# Editing an antibody Fv against an Acidobacteriota ABM domain-containing protein

Target sequence: MFARHVAVKLRPGTLAEFTRVMDNEILPWLRKQKGFLDAITLAVPGGREIVSVSFWDQEESAQVYNSMGYPEVLEILKKILAGTPQVRTFDVVSSTLQKVDLPKTVSSTGRGHRHGDSTTAADRAHRV

Starting VH and VL, each numbered sequentially: VH: QVQLQQSGAELARPGASVKLSCKATGYTFTSYLIQWVKQRPGQGMEWIGAIYISQGVTRYTQKFKGKATLTADKSSSTAFMQLRSLASEDSAVYYCARMPSNYNYNAFDYWGQGTTLTVSS VL: QAVVTQESALTTSPGETVTLTCRSSTGPDYVFIQWNWVQEKPDHLFTGLIGGTSNRVPGVPARFSGSLIGDKAALTITGAQTEDEAIYFCALWAPPNIVFGGGTKLTVL

Structure prediction before any mutation:
């Protein structure tokens, strides 16, 4: 599993528009890219800084997207972004993600035997 | 040493098609993009499009969609550009150029020597 | 589509520092653009110099540097040499396209 991390700043007052464009235009198209697994987009509370991480089956899939697909994403976002996005790449070395969204881990909030927090059942297939 | 060797000059009639070649040596052909550029006197340089060699994925400028077709033969390490329905405005020097797969920036590094295409009746 | 403009010609001397510039018509609407610089020597000998606005292509002499100065891309040659006499093109990565400038002829006398 390979990760593509994008950091960027939004123009003032554009977070709602960015979120709508991500959800309605970019993510539906991104799910169709060869080797795409999942993505998460984070915003600094009260700020204009965005981090978007996409997960890919292998590095080549992310390289093809970066060269051939990402330019189209930048065109869609051109009036929303306030600077050049910074791209970093990572091998995924540990994860509790199940290729699905992250909310609703409420049942894992118990403090008793926290040893299980490092080896949830969902992560067994993706051991580090 | 990295080298992009382009095919020789072409003379064609209006309405014909031509296939230009770009043979790559000195590097792993499938690990890079090949870009194609048109240069005409007084018209400057125009980007035509690119091919990601390993998967054959292509991208074109709108002006060249339907005019140009980019392909590659991995076994011969050769990229191709076919131009169809030739007209006088297609007379130009055509370059192939290599671009590394890089997440942070795009860069041209090595260029072919160019292929001159002349379209005349 | 964006239009890219460059100085048509500049003259410098060996050992001098010279700066070539490029500007895009997309101005404030394209805040995440990247610039490439390419050198053309006689007989259509093209060489890549700079990608990503400031990243030197491996093997390019350290006297070449790329930067942004306000809304312009800049190619700076620190200590110009006679062999630097060439035509310099900038290319704008204005997603989804690449747009070339008209080229700057640099004379080194």

All structures and binding effects here are computed predictions, and experiments might show something different.

## The VH loops and CDR-L1

Step 1. Are VH Y103K and VL I33H likely to make the binder stickier?

Result: No, it is predicted to be far less sticky. VH Tyr103 lies against target Gln63, Asn66, Val87 and Thr89, while VL Ile33 has no stable contact. The edited binder cannot be placed reliably. Lysine may be a poor substitute for the broad ring, but either edit could be responsible.

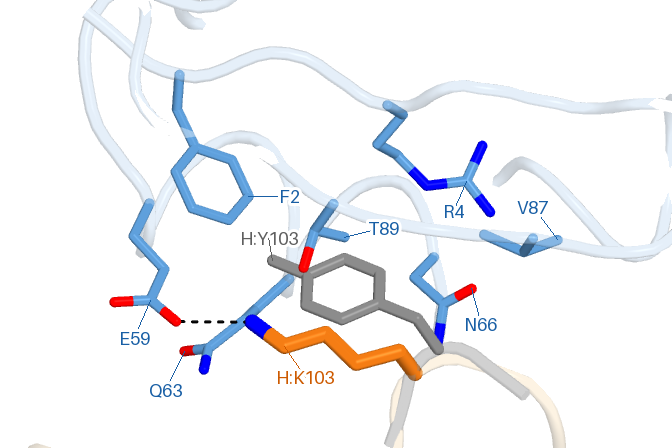
VH Y103K, with the old side chain gray, the new one orange, and target residues including Gln63, Asn66 and Val87 blue. Dashes in these pictures mark polar contacts in a single prediction; the description keeps to bonds found in a majority of the models.

Step 2. Do VH Y52F and VH N104D reduce affinity?

Result: Yes, predicted affinity decreases. VH Tyr52 hydrogen-bonds to target Gln63, and VH Asn104 to the backbone of target Val87. Phenylalanine lacks the hydroxyl, and aspartate replaces a hydrogen-bond donor with a negative charge. No dependable bound structure emerges to show which matters.

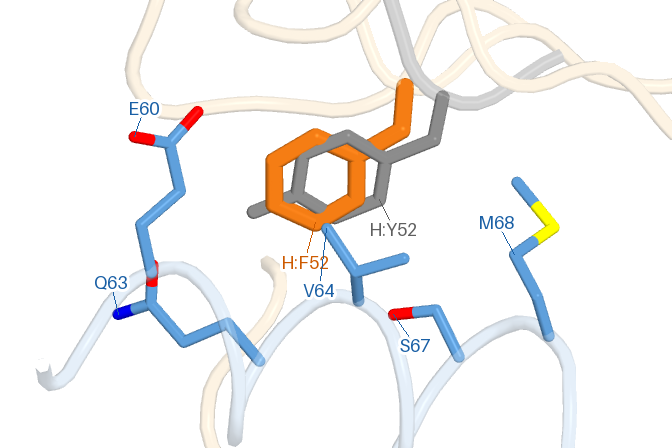
VH Y52F beside target Gln63, Val64, Ser67 and Met68.

Step 3. Should I expect VH Y52H and VL V31A to leave binding intact, or change it?

Result: Expect a change for the better. VH His52 keeps tyrosine's contacts with target Val64 and Met68 but gives up Gln63 and Ser67, so that hydrogen bond appears dispensable. VL Ala31, like valine, meets target Ala82 and Gly83, and VH Asn104 gains packing against target Val87. Smaller side chains may fit more easily at either site. Both edits enter the parent sequence, the best design so far.

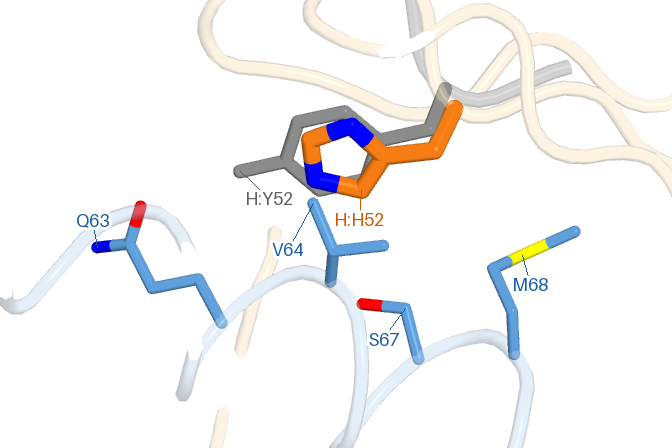
VH Y52H beside target Gln63, Val64, Ser67 and Met68.

Step 4. Are VH N104R and VL F32Y likely to make the binder stickier?

Result: No, it is modelled as much less sticky. VH Asn104 bonds to target Val87, and VL Phe32 nestles among target Leu74, Lys78, Leu81, Thr84 and Pro85. Arginine may be too long, or a hydroxyl unwelcome in that largely nonpolar patch, but the new arrangement is too uncertain to tell.

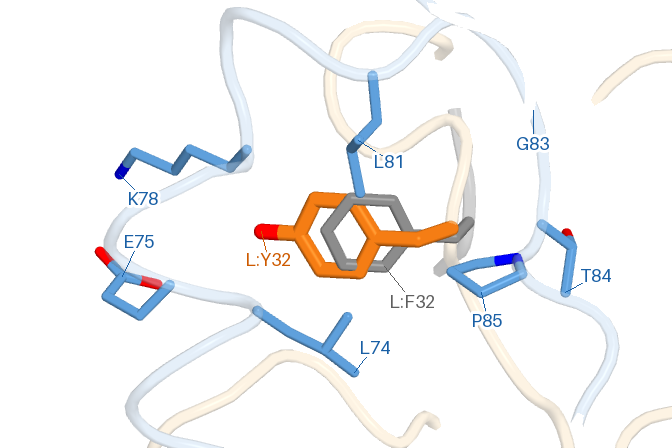
VL F32Y with target Leu74, Lys78, Leu81 and Pro85.

Step 5. Do VH S54D and VH Q55M reduce affinity?

Result: Yes, computed affinity falls sharply. VH Ser54 hydrogen-bonds to target Glu60, and VH Gln55 rests on target Val64. Aspartate could repel the glutamate, though there is no trustworthy model of the complex to check this.

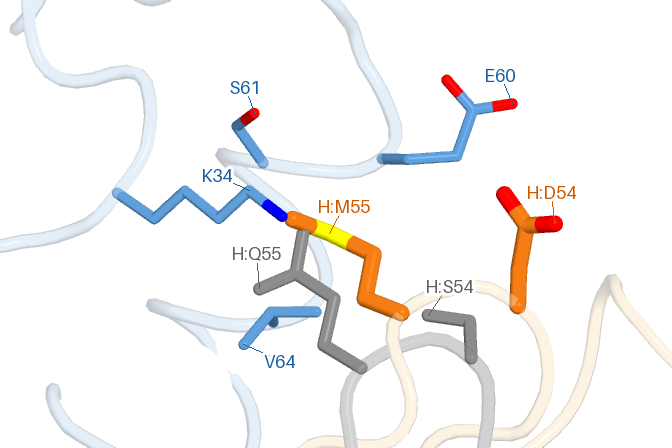
VH S54D and VH Q55M with target Lys34, Glu60 and Val64.

## CDR-H1, CDR-L3 and surrounding loops

Step 6. Should I expect VH L33A and VL P95G to preserve binding, or change it?

Result: Expect a large improvement. VH Leu33's contacts with target Ser67 and Met68 disappear. VL Pro95 lies against target Pro71 and Leu74, whereas glycine only grazes Pro71. Elsewhere, VH Ser101 gains a hydrogen bond to target Gln63, and VH Tyr103 gains one to target Glu59 plus packing against Phe2, while VH Ser54 loses its bond to target Glu60. Trimming may let CDR-H3 settle more favorably. Both edits join the parent sequence, their separate contributions unknown.

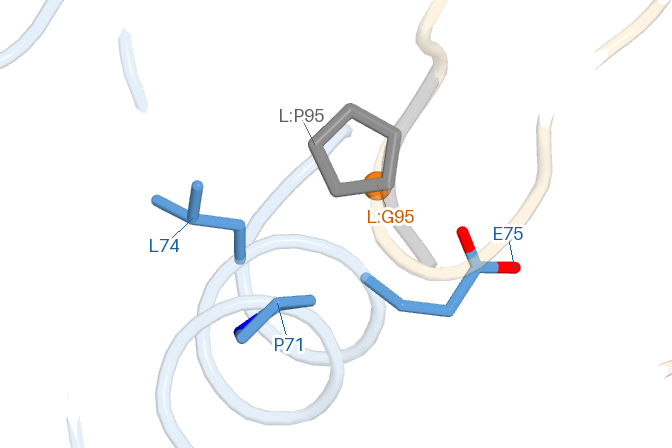
VL P95G with target Pro71, Leu74 and Glu75.

Step 7. Are VH S31K and VH S54A likely to make the binder stickier?

Result: No, predicted binding is about the same. Serine and lysine at VH 31 both just brush target Gln63, and VH Ala54 keeps serine's packing against target Glu60, suggesting the hydroxyl is unnecessary. Neither edit is kept.

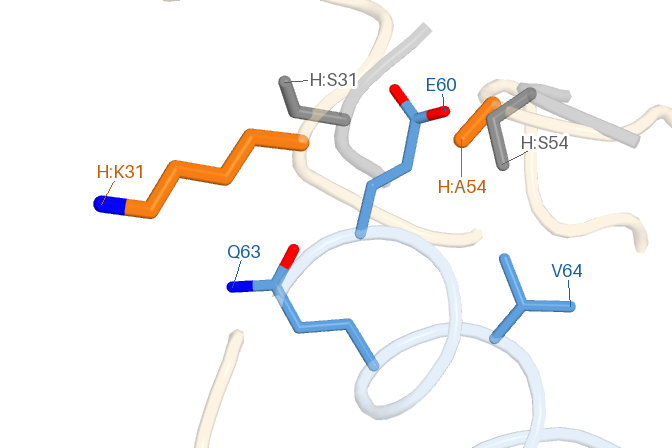
VH S31K and VH S54A with target Glu60, Gln63 and Val64.

Step 8. Do VL P28D and VL A94V reduce affinity?

Result: Yes, modelled affinity declines. Before and after, VL 28 has no stable contact and VL 94 only skims target Glu75, so local contacts do not explain it. The two hydrogen bonds gained in step 6 vanish, perhaps through a shift in how the binder sits.

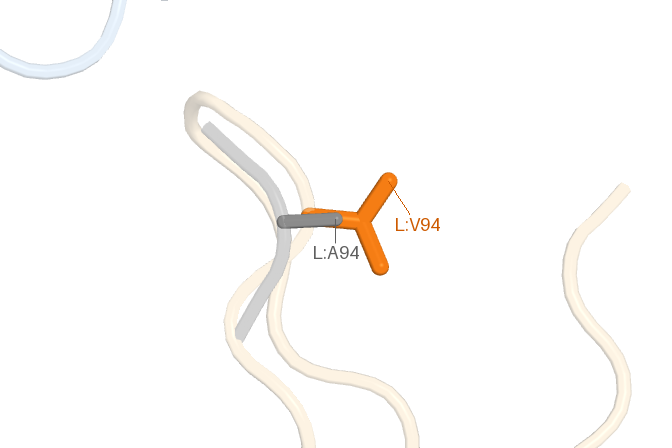
VL A94V, with the old binder overlaid on the new pose and no target residue near enough to draw.

Step 9. Should I expect VH A33P and VH S54A to leave binding intact, or change it?

Result: Expect weaker binding. Unlike alanine, VH Pro33 lightly touches target Ser67 and Met68, while VH Ala54 still meets target Glu60. Despite new contacts elsewhere, both bonds from step 6 are lost, as is the backbone bond from VH Asn102 to target Asn66. Since step 7 tolerates VH S54A, proline is the likelier cause.

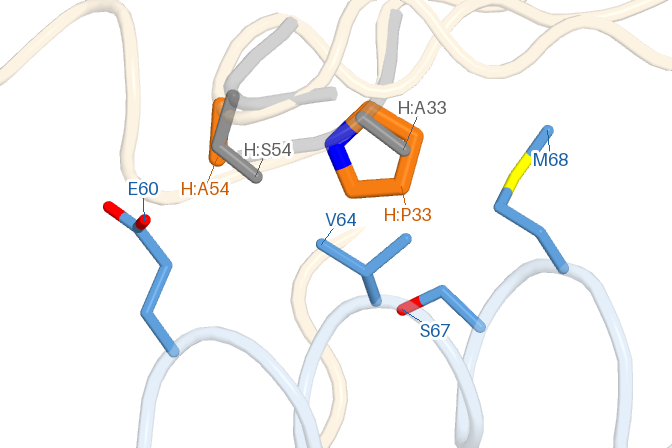
VH A33P and VH S54A with target Glu60, Ser67 and Met68.

Step 10. Are VL N55K and VL P96G likely to make the binder stickier?

Result: No, it is predicted to be less sticky. VL 55 has no lasting contact either way. VL Pro96 rests against target Pro71, Glu72 and Glu75, and glycine loses all of this. The bonds from step 6 also go, and gains such as a backbone bond from VL Gly95 to target Glu75 apparently fail to compensate.

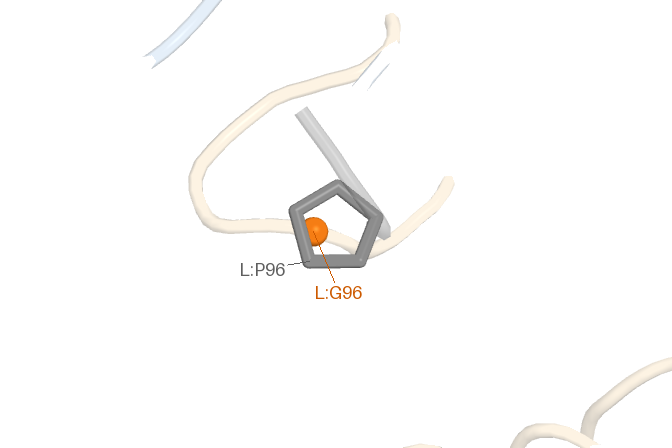
VL P96G, with the old binder overlaid on the new pose and no target residue within drawing range.

## CDR-L1 and its partner loops

Step 11. Do VH S101G and VL Y30T reduce affinity?

Result: No, predicted affinity holds roughly steady. VH Gly101 bonds to target Gln63 through its backbone, replacing serine's bond. VL Thr30 loses tyrosine's hydrogen bond to target Glu75 but still meets Lys78, now joined by VL Asp29. Neither original side chain seems essential. The parent sequence stays unchanged.

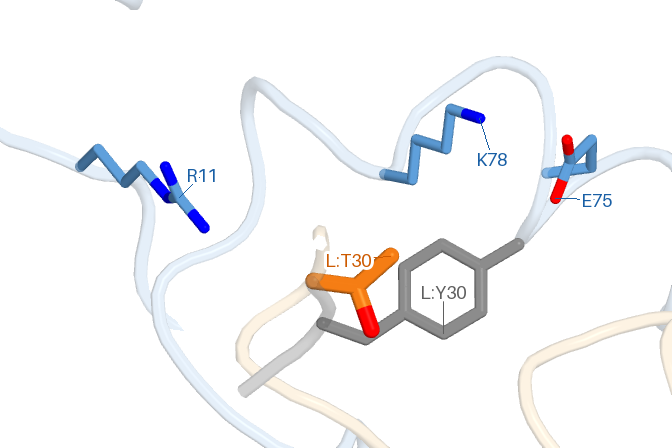
VL Y30T with target Arg11, Glu75 and Lys78.

Step 12. Should I expect VL F32G and VL G95P to preserve binding, or change it?

Result: Expect a change for the worse. VL Phe32's broad packing shrinks to glancing contact with target Leu74, Thr84 and Pro85. VL Pro95 regains target Pro71 and Leu74, but the bonds from step 6 disappear. Removing the aromatic ring, restoring proline, or both could be responsible.

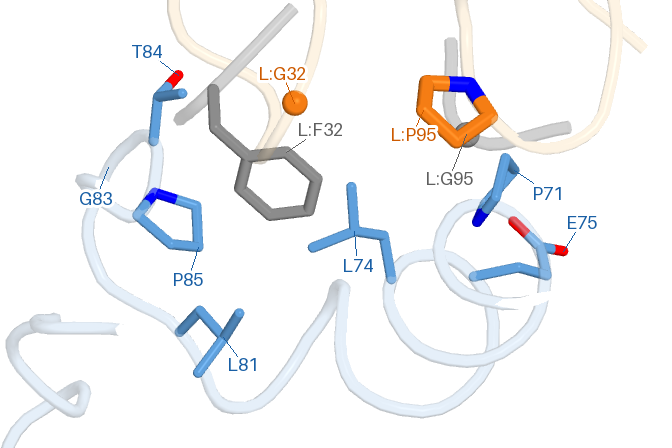
VL F32G and VL G95P with target Pro71, Leu74, Leu81 and Pro85.

Step 13. Are VH S54G and VL Y30P likely to make the binder stickier?

Result: No, it is computed to be far less sticky. VH Gly54 keeps little of serine's contact with target Glu60. VL Pro30 trades target Glu75 and Lys78 for backbone bonding to Thr84, while VH Tyr103 and VH Asn104 release target Val87. Because threonine is tolerated at VL 30, proline's constrained backbone may matter more than the missing tyrosine.

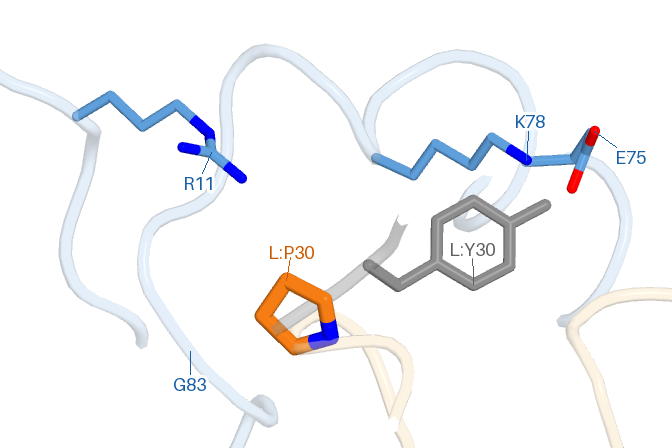
VL Y30P with target Arg11, Glu75, Lys78 and Gly83.

## CDR-H2 near target Glu60

Step 14. Do VH Q55R and VL Y30P reduce affinity?

Result: Yes, predicted affinity drops. VH Gln55 touches target Lys34 and Val64. Arginine adds a salt bridge to target Glu60 and hydrogen bonds to Ser61 and the Lys34 backbone, but approaches that lysine's like charge. VL Pro30 has no stable contact, and VL Phe32 loses target Leu81, Gly83 and Thr84. Disturbing CDR-L1 may outweigh the new bonds.

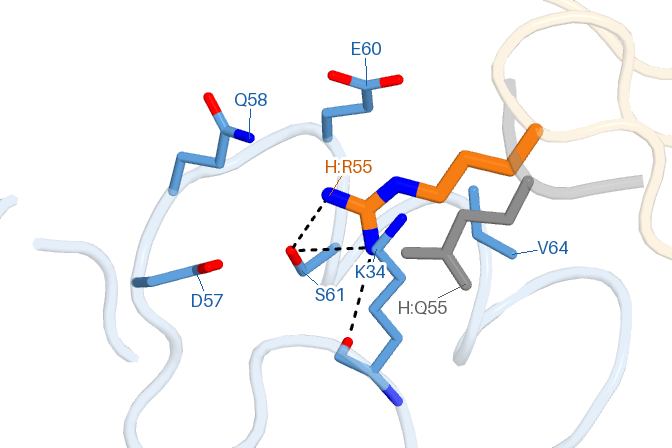
VH Q55R with target Lys34, Glu60, Ser61 and Val64.

Step 15. Should I expect VH S31K and VH S54G to leave binding intact, or change it?

Result: Expect it to weaken. VH Lys31 brushes target Gln63 as serine does, VH Gly54 nearly loses target Glu60, and VH Tyr103 loses its bond to target Glu59. Only glycine in place of alanine separates this from step 7, so VH 54 seems to need a side-chain carbon, for packing or loop stiffness.

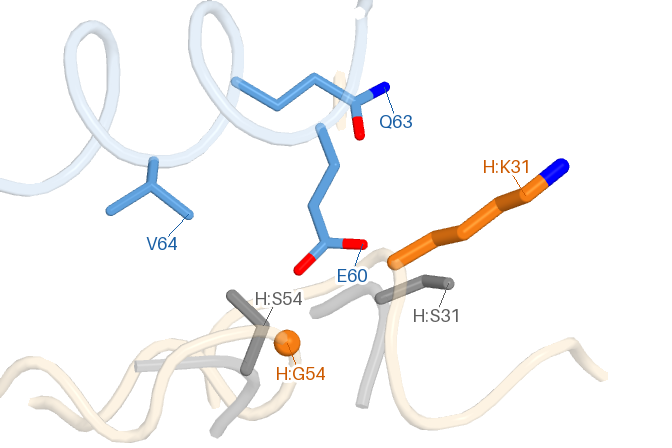
VH S31K and VH S54G with target Glu60, Gln63 and Val64.

## The whole interface

The best design comes from step 6 and carries VH L33A, VH Y52H, VL V31A and VL P95G. It is predicted to bind far better than the start, with a confidently modelled interface.

Final sequence: VH: QVQLQQSGAELARPGASVKLSCKATGYTFTSYAIQWVKQRPGQGMEWIGAIHISQGVTRYTQKFKGKATLTADKSSSTAFMQLRSLASEDSAVYYCARMPSNYNYNAFDYWGQGTTLTVSS VL: QAVVTQESALTTSPGETVTLTCRSSTGPDYAFIQWNWVQEKPDHLFTGLIGGTSNRVPGVPARFSGSLIGDKAALTITGAQTEDEAIYFCALWAGPNIVFGGGTKLTVL

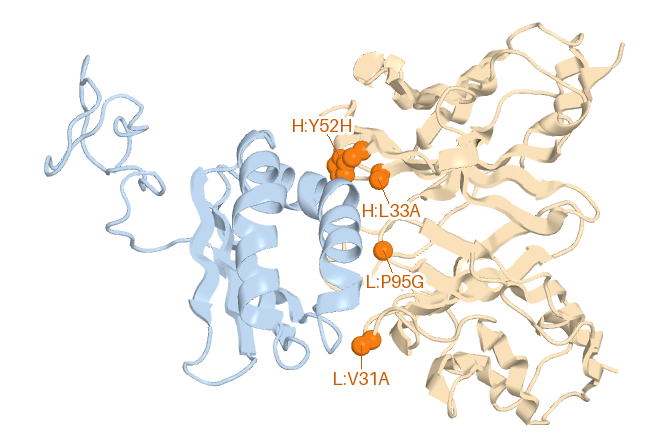
The final complex, with the target pale blue, the binder pale orange and the changed side chains as orange spheres.

The predictions favor two aromatic anchors: VH Tyr103 against target Phe2, Gln63, Asn66, Val87 and Thr89, with a bond to Glu59, and VL Phe32 in the patch around target Leu74 and Leu81. CDR-H3 adds hydrogen bonds to target Gln63, Asn66 and, through the neutral amide of VH Asn104, Val87. VH His52 and VH Val57 cover target Val64 and Met68, while VL Pro96 rests on the helix at target Pro71.

Small residues are favored at VH 33, VL 31 and VL 95, though the evidence comes from paired edits, and serine or alanine suits VH 54. The predictions argue against glycine at VH 54 and, less cleanly, against aspartate there, charge at VH 104, proline at VH 33 or VL 30, and replacing VL Pro96 or either aromatic anchor.